# Mutating a minibinder against BB0238

The target is BB0238 from Borreliella burgdorferi, possibly a single domain of it: GAMGAPKIEYIAQRERSKNQDKIIKFQFGKFARALISRNFDLFDSVIADKVNVMGQFESKNDFISTLSSASSKADADELEYLSVDDYYDLKSLKISKSNDTSFAVNVNAKKNDVTKNFPFWKERQTLIFTTEDDNNWFLSSIN

The starting binder has 63 residues: SEELEEEILEYFKGEVKKHGYSPLFTYDLYRLSIIDFSDEEYARRREAAKKAVVELKEWVKQQ

Structure prediction before any mutation:
Amino acid sequence: GAMGAPKIEYIAQRERSKNQDKIIKFQFGKFARALISRNFDLFDSVIADKVNVMGQFESKNDFISTLSSASSKADADELEYLSVDDYYDLKSLKISKSNDTSFAVNVNAKKNDVTKNFPFWKERQTLIFTTEDDNNWFLSSIN
Amino acid sequence: SEELEEEILEYFKGEVKKHGYSPLFTYDLYRLSIIDFSDEEYARRREAAKKAVVELKEWVKQQ
């Protein structure tokens, strides 16, 4: 009824925000796992067609090529022991909504034998995830 | 605790069955899901999850 409408909308907005955080955490996790595993298909599913890397726009394919070229000399077997915690200080992770189609993930990153070769790898990172259809979210900036 | 570890393992098995995720991706997603707990509870769950994922890898090989 009408008396319940404002409270129902407030609850729905709060639940939608929690779902959006879960979606963004999932996409962040995909990106991190793709880095660890050097999985190009996984990268393709999480990176926007154009991505701003440290202030320079790159095509998805160019960015993936950069990731591939800078990849660690680590043995593939050693990569199977790494987790997202080896790349990021997860307790530092904060998600904020920039606008209706854009979320920012702010997180402290870790240096290790894998990440030391990434030219964009900073101690404090901001990753922007954007959508064009309200359903699919893609990494469009990493600074 | 052993109880928490088993609870997490059963959750992991469910996620693998439902989505087909690898053991390590399942573990990564769990680690991201617990970051808002207190530091003490986060550490407790992290350690239990580390043990659970070892068991999950073995379970997946047997499927």

The target site mixes hydrophobic and charged surfaces. One helical stretch presents F26, F28 and G29 among the basic K25, K30 and R33. A second stretch supplies S83, V84, the acidic E80, D85 and D86, and then L90, K91 and L93.

The binder lays its second helix across this site, making contact through L24, F25, Y27, D28, L29, R31 and L32. The following loop and the third helix extend the interface toward target K91. All structures here are models, and the changes in binding are estimates that no experiment has tested. Each variant is made from, and compared with, the best design so far, called the baseline.

## F25R

F25R is predicted to weaken binding greatly. In the binder's second helix, F25 rests against target F26, K30 and R33, and its ring suits both an aromatic neighbor and the hydrocarbon stems of basic residues. Arginine keeps only the packing with F26 and brings a positive charge near K30. Lost packing and repulsion probably both contribute. Binder I35 also loses contact with target K25.

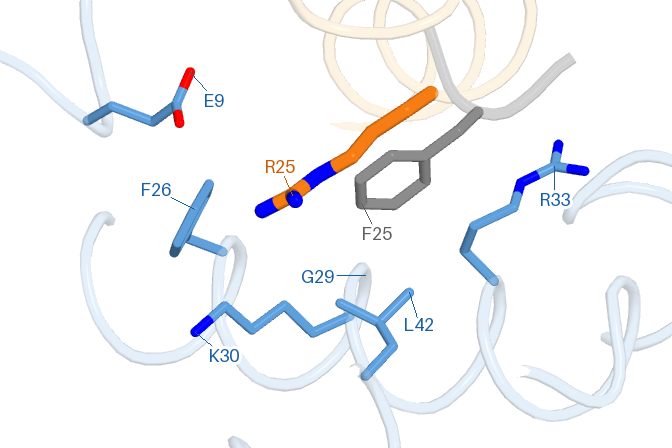
F25R, with the old side chain in gray, the new one in orange, and target E9, F26, G29, K30, R33 and L42 in blue. The close-ups each come from a single predicted structure, whose polar contacts are dashed; the text follows the consensus of the predictions, so the two can differ.

## L29F

One helical turn along, L29F is predicted to weaken binding. The leucine lies against target F26. Phenylalanine keeps that partner and reaches target K22, while binder L32 gains contact with target L90. These added contacts do not explain the result, but they show that touching more of the target need not improve a design.

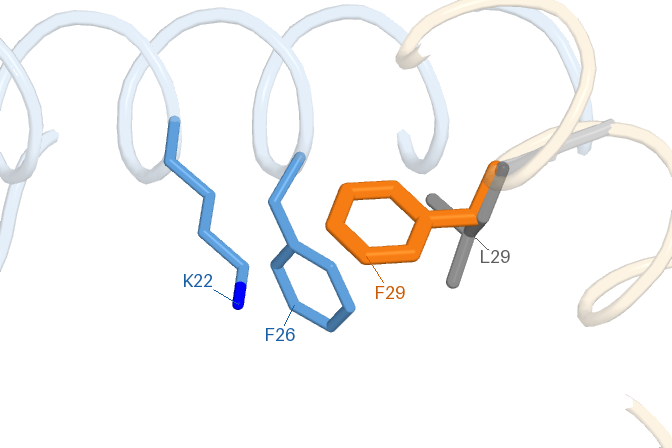
L29F beside target K22 and F26.

## L32F

Much weaker binding is predicted for L32F. Binder L32, late in the second helix, sits against target F28. The larger ring also meets target G29 and L90, but binder I35 separates from target K25. The ring may take up too much room here and disturb the neighboring loop.

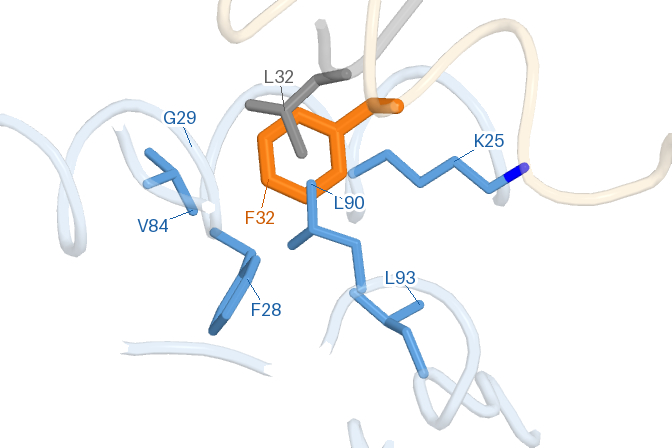
L32F among target K25, F28, G29, V84, L90 and L93.

## L24F

The mutation L24F is expected to weaken binding. Binder L24, early in the second helix, makes a backbone hydrogen bond to target R33. With phenylalanine that bond is gone, and the residue only grazes target R33, E80, L82 and S83. A new side chain can cost a backbone interaction, presumably by shifting how the helix sits.

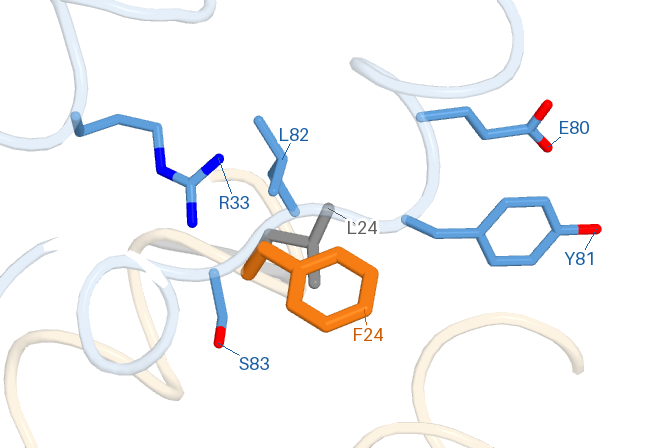
L24F with target R33, E80, Y81, L82 and S83.

## D28K+Y42Q

Together, D28K+Y42Q are predicted to weaken binding sharply. Binder D28 forms a salt bridge with target R33, and both touches target V84 and hydrogen-bonds to its backbone. Binder Y42, in the third helix, leans on target K91. The variant cannot be placed reliably on the target, so its contacts are unknown. Reversing the charge beside R33 is a plausible cause, although the two mutations cannot be separated.

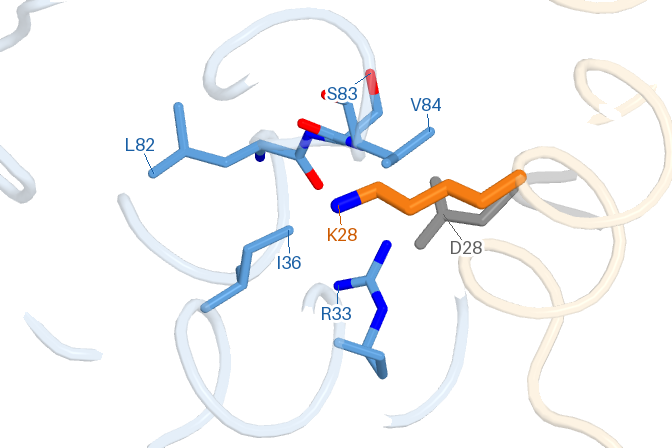
D28K, with the variant laid onto the earlier design's pose, near target R33, I36, L82, S83 and V84.

## F25I

For F25I, the prediction is far weaker binding. Isoleucine touches target R33 and L42 but gives up the ring's contacts with F26 and K30. Binder L32 gains target L90, yet three binder residues lose interactions: D28 its hydrogen bond to target V84, and I35 and D36 their contacts with target K25. Hydrophobicity alone seems insufficient at position 25, where a short, branched side chain cannot cover the same surface as a ring.

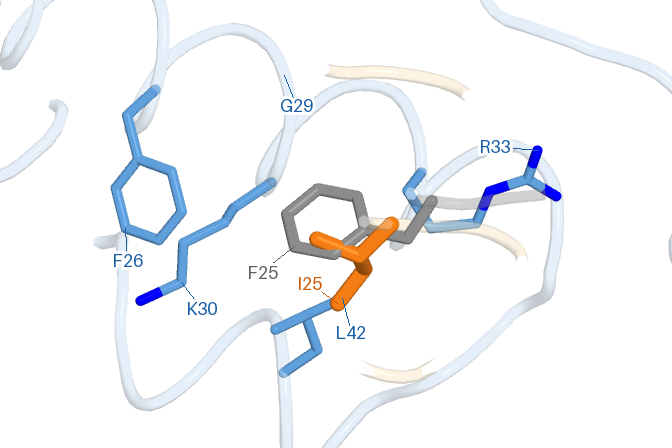
F25I among target F26, G29, K30, R33 and L42.

## Y27T+F37E

The pair Y27T+F37E is predicted to strengthen binding. In the second helix, Y27 lies against target S83, whereas threonine has no lasting contact. In the loop, position 37 keeps its hydrogen bond to target K91, which uses the binder's backbone and so needs no aromatic ring.

Elsewhere, binder F25 gains target G29, binder L32 gains target L90, and binder R31 hydrogen-bonds to target S83, although the salt bridge from binder D36 to target K25 is lost. The helix may settle more closely, but neither mutation can be credited alone. Both enter the baseline.

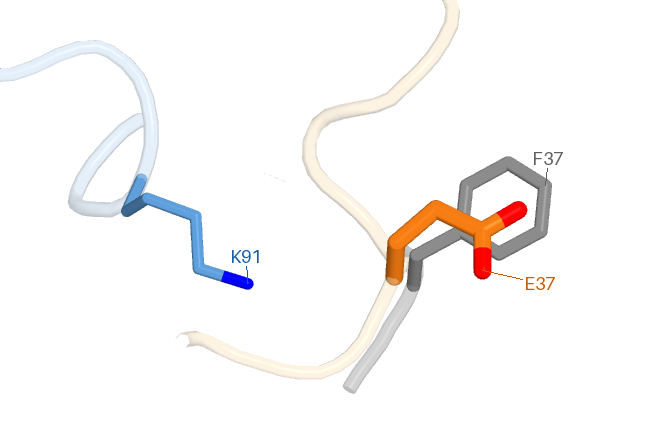
F37E next to target K91.

## D28E+L32N

Binding is predicted to weaken greatly with D28E+L32N. No trustworthy arrangement of the complex emerges, leaving only the old contacts to reason from. Glutamate retains the charge of binder D28, but its extra length may spoil the geometry with target R33 and V84. Asparagine puts a polar amide where binder L32 meets the hydrophobic target residues F28 and L90. Either change could be responsible.

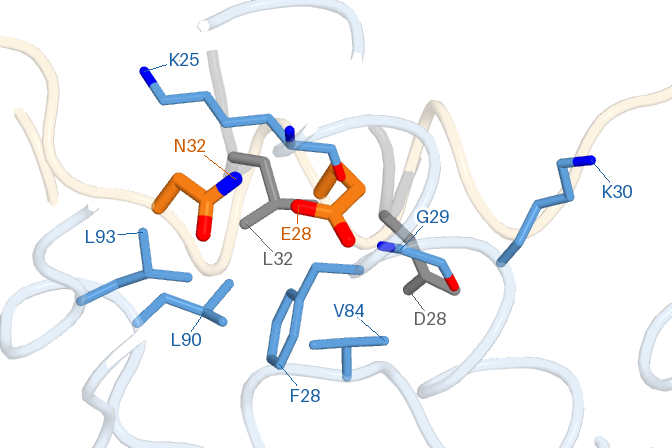
D28E+L32N, with the variant laid onto the earlier design's pose, among target K25, F28, G29, K30, V84, L90 and L93.

## R31M

Stronger binding is predicted for R31M. In the second helix, R31 hydrogen-bonds to target S83 and lies against target D85, forming a salt bridge. Methionine gives up all of this and merely brushes target L90. Meanwhile, binder K50 gains a salt bridge to target D86, and binder R46 comes near the similarly charged target K110. Removing the arginine may let the third helix engage the acidic patch more favorably, despite that possible repulsion. R31M joins Y27T+F37E in the baseline.

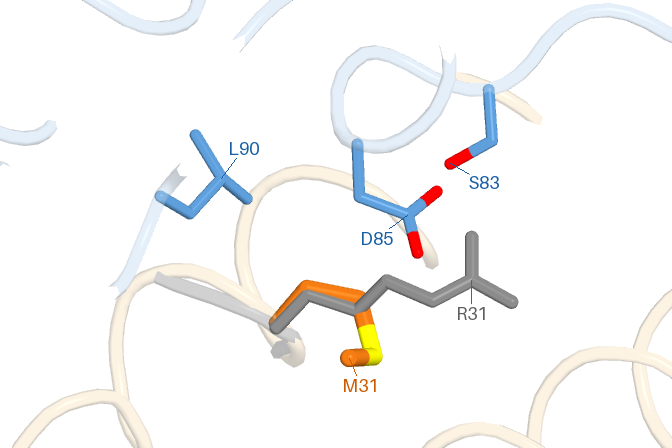
R31M beside target S83, D85 and L90.

## M31L

M31L leaves predicted binding essentially unchanged. Leucine rests against target D85 in place of methionine's faint contact with target L90. Binder K50 adds a hydrogen bond to target S83 and a salt bridge to D85, and binder R46 is no longer close to target K110. These changes look helpful but bring no clear benefit, so the baseline keeps M31.

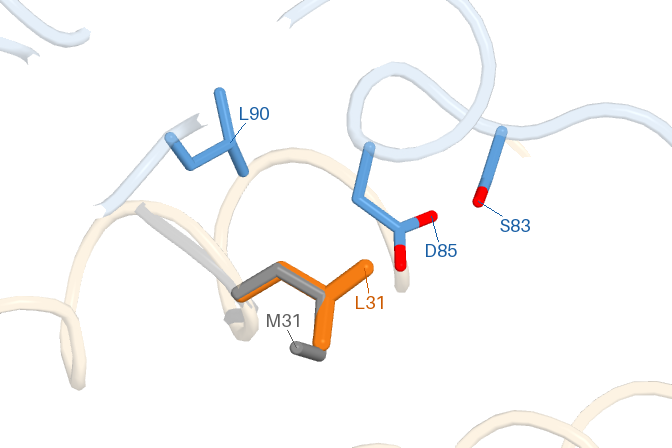
M31L with target S83, D85 and L90.

## L32M

L32M is predicted to weaken binding. Methionine preserves the leucine's contacts with target F28 and L90 and extends to G29. Binder I35 gains packing with target K91 but loses target K25, and binder L24 parts from target E80. As with L32F, reaching G29 coincides with a change at binder I35, suggesting that a longer side chain fits poorly even when flexible.

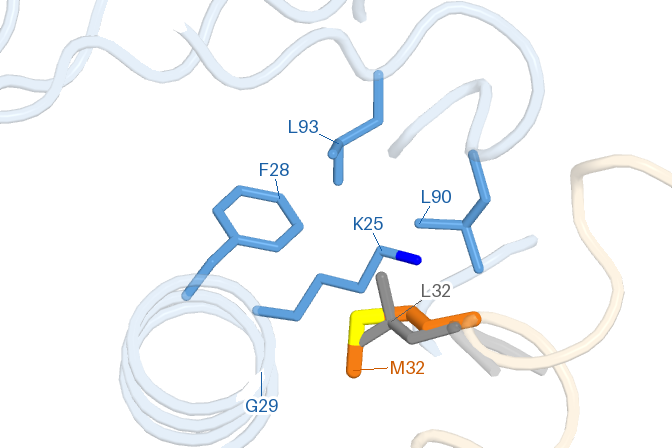
L32M among target K25, F28, G29, L90 and L93.

## I35R

In the binder's loop, I35R is expected to weaken binding. Isoleucine nestles against target K25, L90 and L93, while its backbone hydrogen-bonds to target K91. Arginine loses all of these interactions and sets a positive charge near K25. A hydrophobic patch bordered by lysines is probably a poor home for another cation.

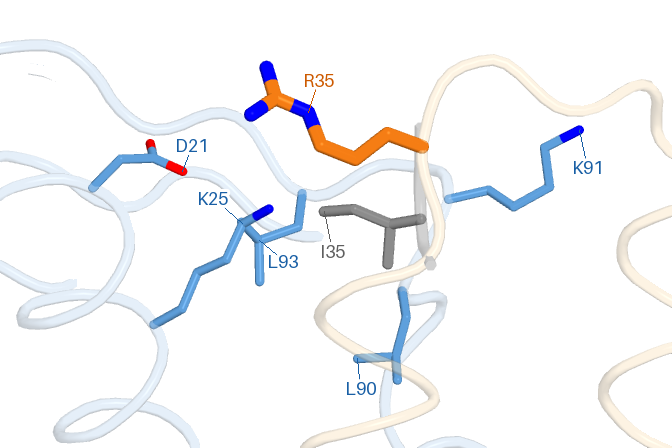
I35R near target D21, K25, L90, K91 and L93.

## D28W+M31I

The variant D28W+M31I is predicted to bind much more weakly. Its position on the target is too uncertain to assign contacts. Tryptophan is bulky and cannot reproduce the salt bridge from binder D28 to target R33. Since binder M31 hardly touches the target and tolerates leucine, D28W is the likelier cause, though an effect of isoleucine cannot be excluded.

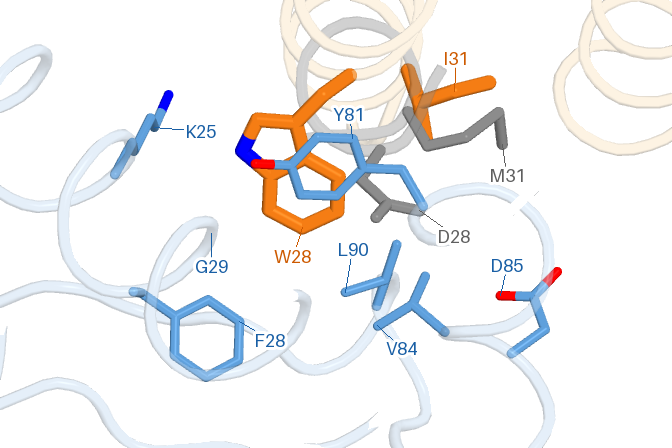
D28W+M31I with target K25, F28, G29, Y81, V84, D85 and L90.

## L29G

L29G is predicted to weaken binding severely. Glycine has no side chain to replace the leucine against target F26, and binder F25 also loses its contact with target G29. Glycine's flexibility may additionally destabilize the second helix. Taken with L29F, this suggests that a medium-sized hydrophobic residue suits position 29.

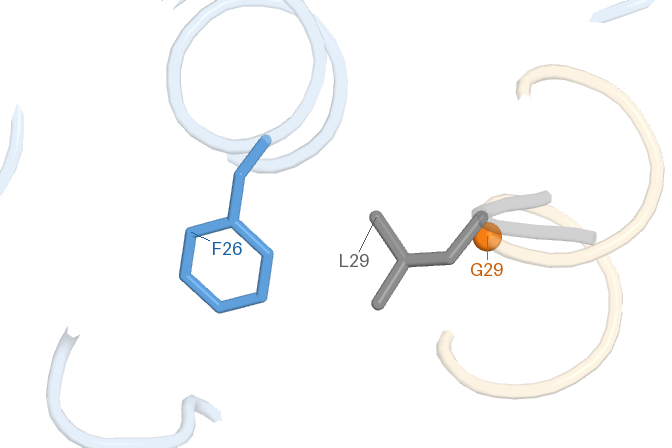
L29G beside target F26.

## L32Y+R46K

A large drop in binding strength is predicted for L32Y+R46K. In the baseline, binder L32 contacts target F28 and L90, while R46 in the third helix forms salt bridges with target D85 and D86. The variant has no dependable binding arrangement. Tyrosine may crowd position 32, as phenylalanine appears to, and lysine may bridge the two acids less well than arginine, but their shares are unknown.

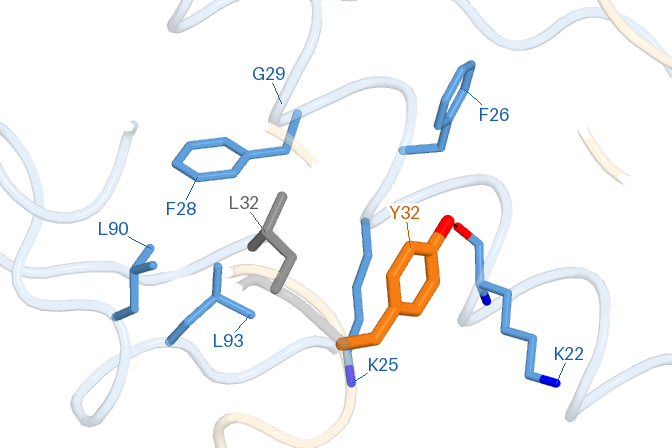
L32Y among target K22, K25, F26, F28, G29, L90 and L93.

## F25I on the Y27T+R31M+F37E baseline

On this baseline, F25I is predicted to weaken binding greatly. Binder F25 now covers target F26, G29, K30 and R33, whereas isoleucine only skims F26 and R33. Binder I35 again loses target K25. The same outcome in two backgrounds supports the inference that the broad ring helps seat the whole interface.

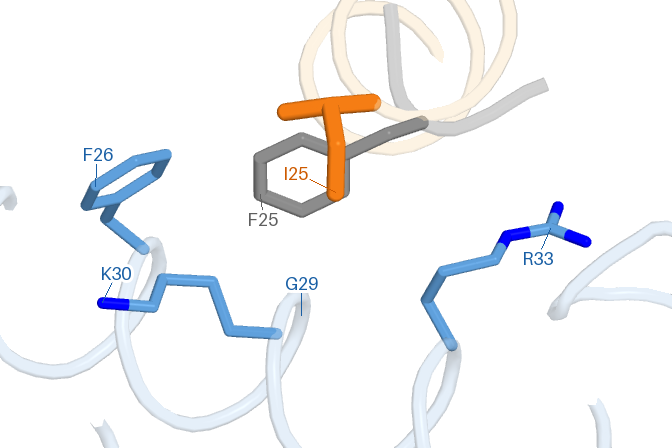
F25I with target F26, G29, K30 and R33.

## L32I+Y42F

With L32I+Y42F, predicted binding stays about the same. Binder I32 keeps target F28 and L90 and adds K25, without extending to G29. Binder F42 lies on target K91 as tyrosine does, and binder K50 gains a salt bridge to target D85. Both mutations roughly preserve size and packing, which may explain why the pair is tolerated. Neither is carried forward.

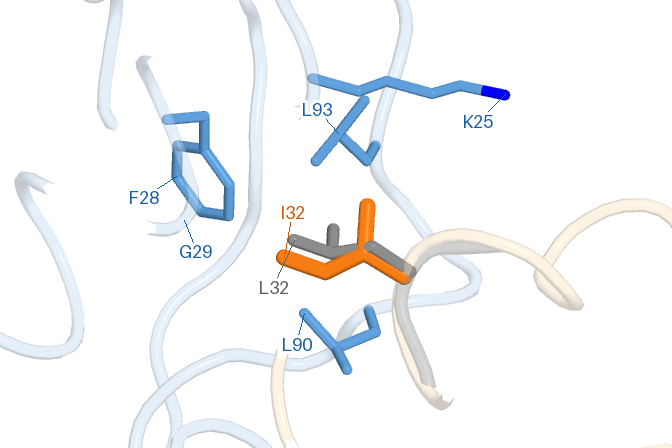
L32I among target K25, F28, G29, L90 and L93.

## L32F+I35Y

Combining L32F+I35Y is predicted to weaken binding substantially. Binder F32 spreads beyond target F28 and L90 to K25, G29 and V84. Binder Y35, however, holds none of the isoleucine's contacts, and binder E37 loses its backbone hydrogen bond to target K91. The two rings may push the loop away from the target. L32F alone is already very costly in the starting design, so the contribution of I35Y is unclear.

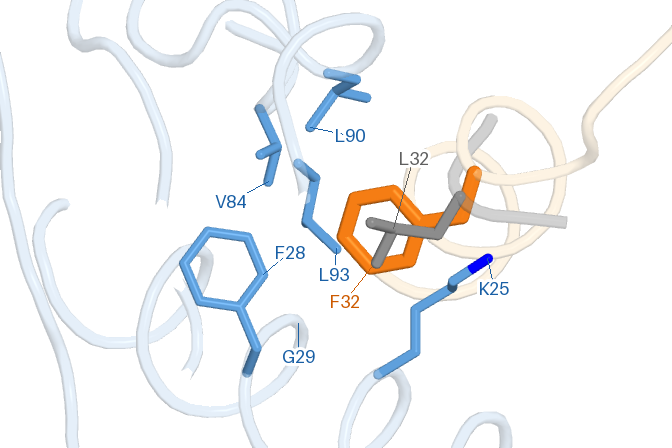
L32F with target K25, F28, G29, V84, L90 and L93.

## The resulting design

The best design overall carries Y27T+R31M+F37E: SEELEEEILEYFKGEVKKHGYSPLFTTDLYMLSIIDESDEEYARRREAAKKAVVELKEWVKQQ

It is predicted to bind far more strongly than the starting design, and its interface is modeled with confidence.

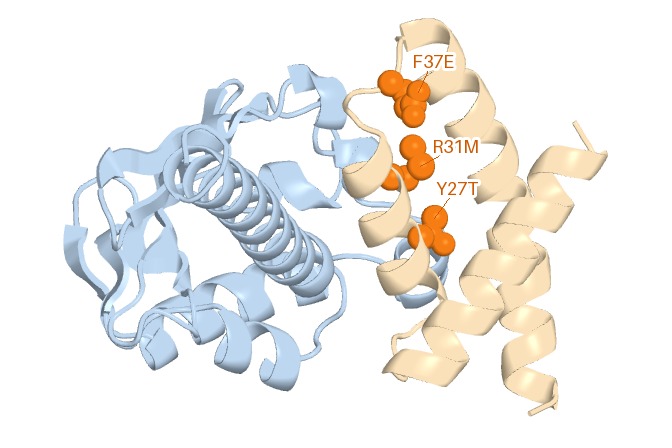
The whole final complex, with the target in pale blue, the binder in pale orange and the side chains changed by Y27T+R31M+F37E as orange spheres.

## What this target wants from a binder

The predictions favor a helix with closely fitted hydrophobic side chains. Binder position 25 does best with phenylalanine across target F26, G29, K30 and R33, and position 29 with leucine against target F26. Position 32 suits leucine, or apparently isoleucine, against target F28 and L90. Beside them, binder D28 links target R33 to the backbone of V84. Aspartate looks worth keeping there, although every replacement comes paired with another mutation.

Beyond that helix, the models favor isoleucine at binder position 35, against target K25, L90 and L93. Target K91 is held by the binder's backbone at 35 and 37, an acid at 39 and an aromatic ring at 42. Binder R46 and K50 supply positive charge to the target's D85 and D86 patch, while position 31 does better with methionine or leucine than with arginine. Binder T27 and E37 are favored as a pair.

The predictions argue against arginine at binder positions 25 and 35, where it approaches target lysines. They also disfavor trimming the side chains at 25 and 29, placing phenylalanine at 24 or 29, and using a longer or aromatic residue at 32. An added contact is best judged by what happens to the rest of the interface.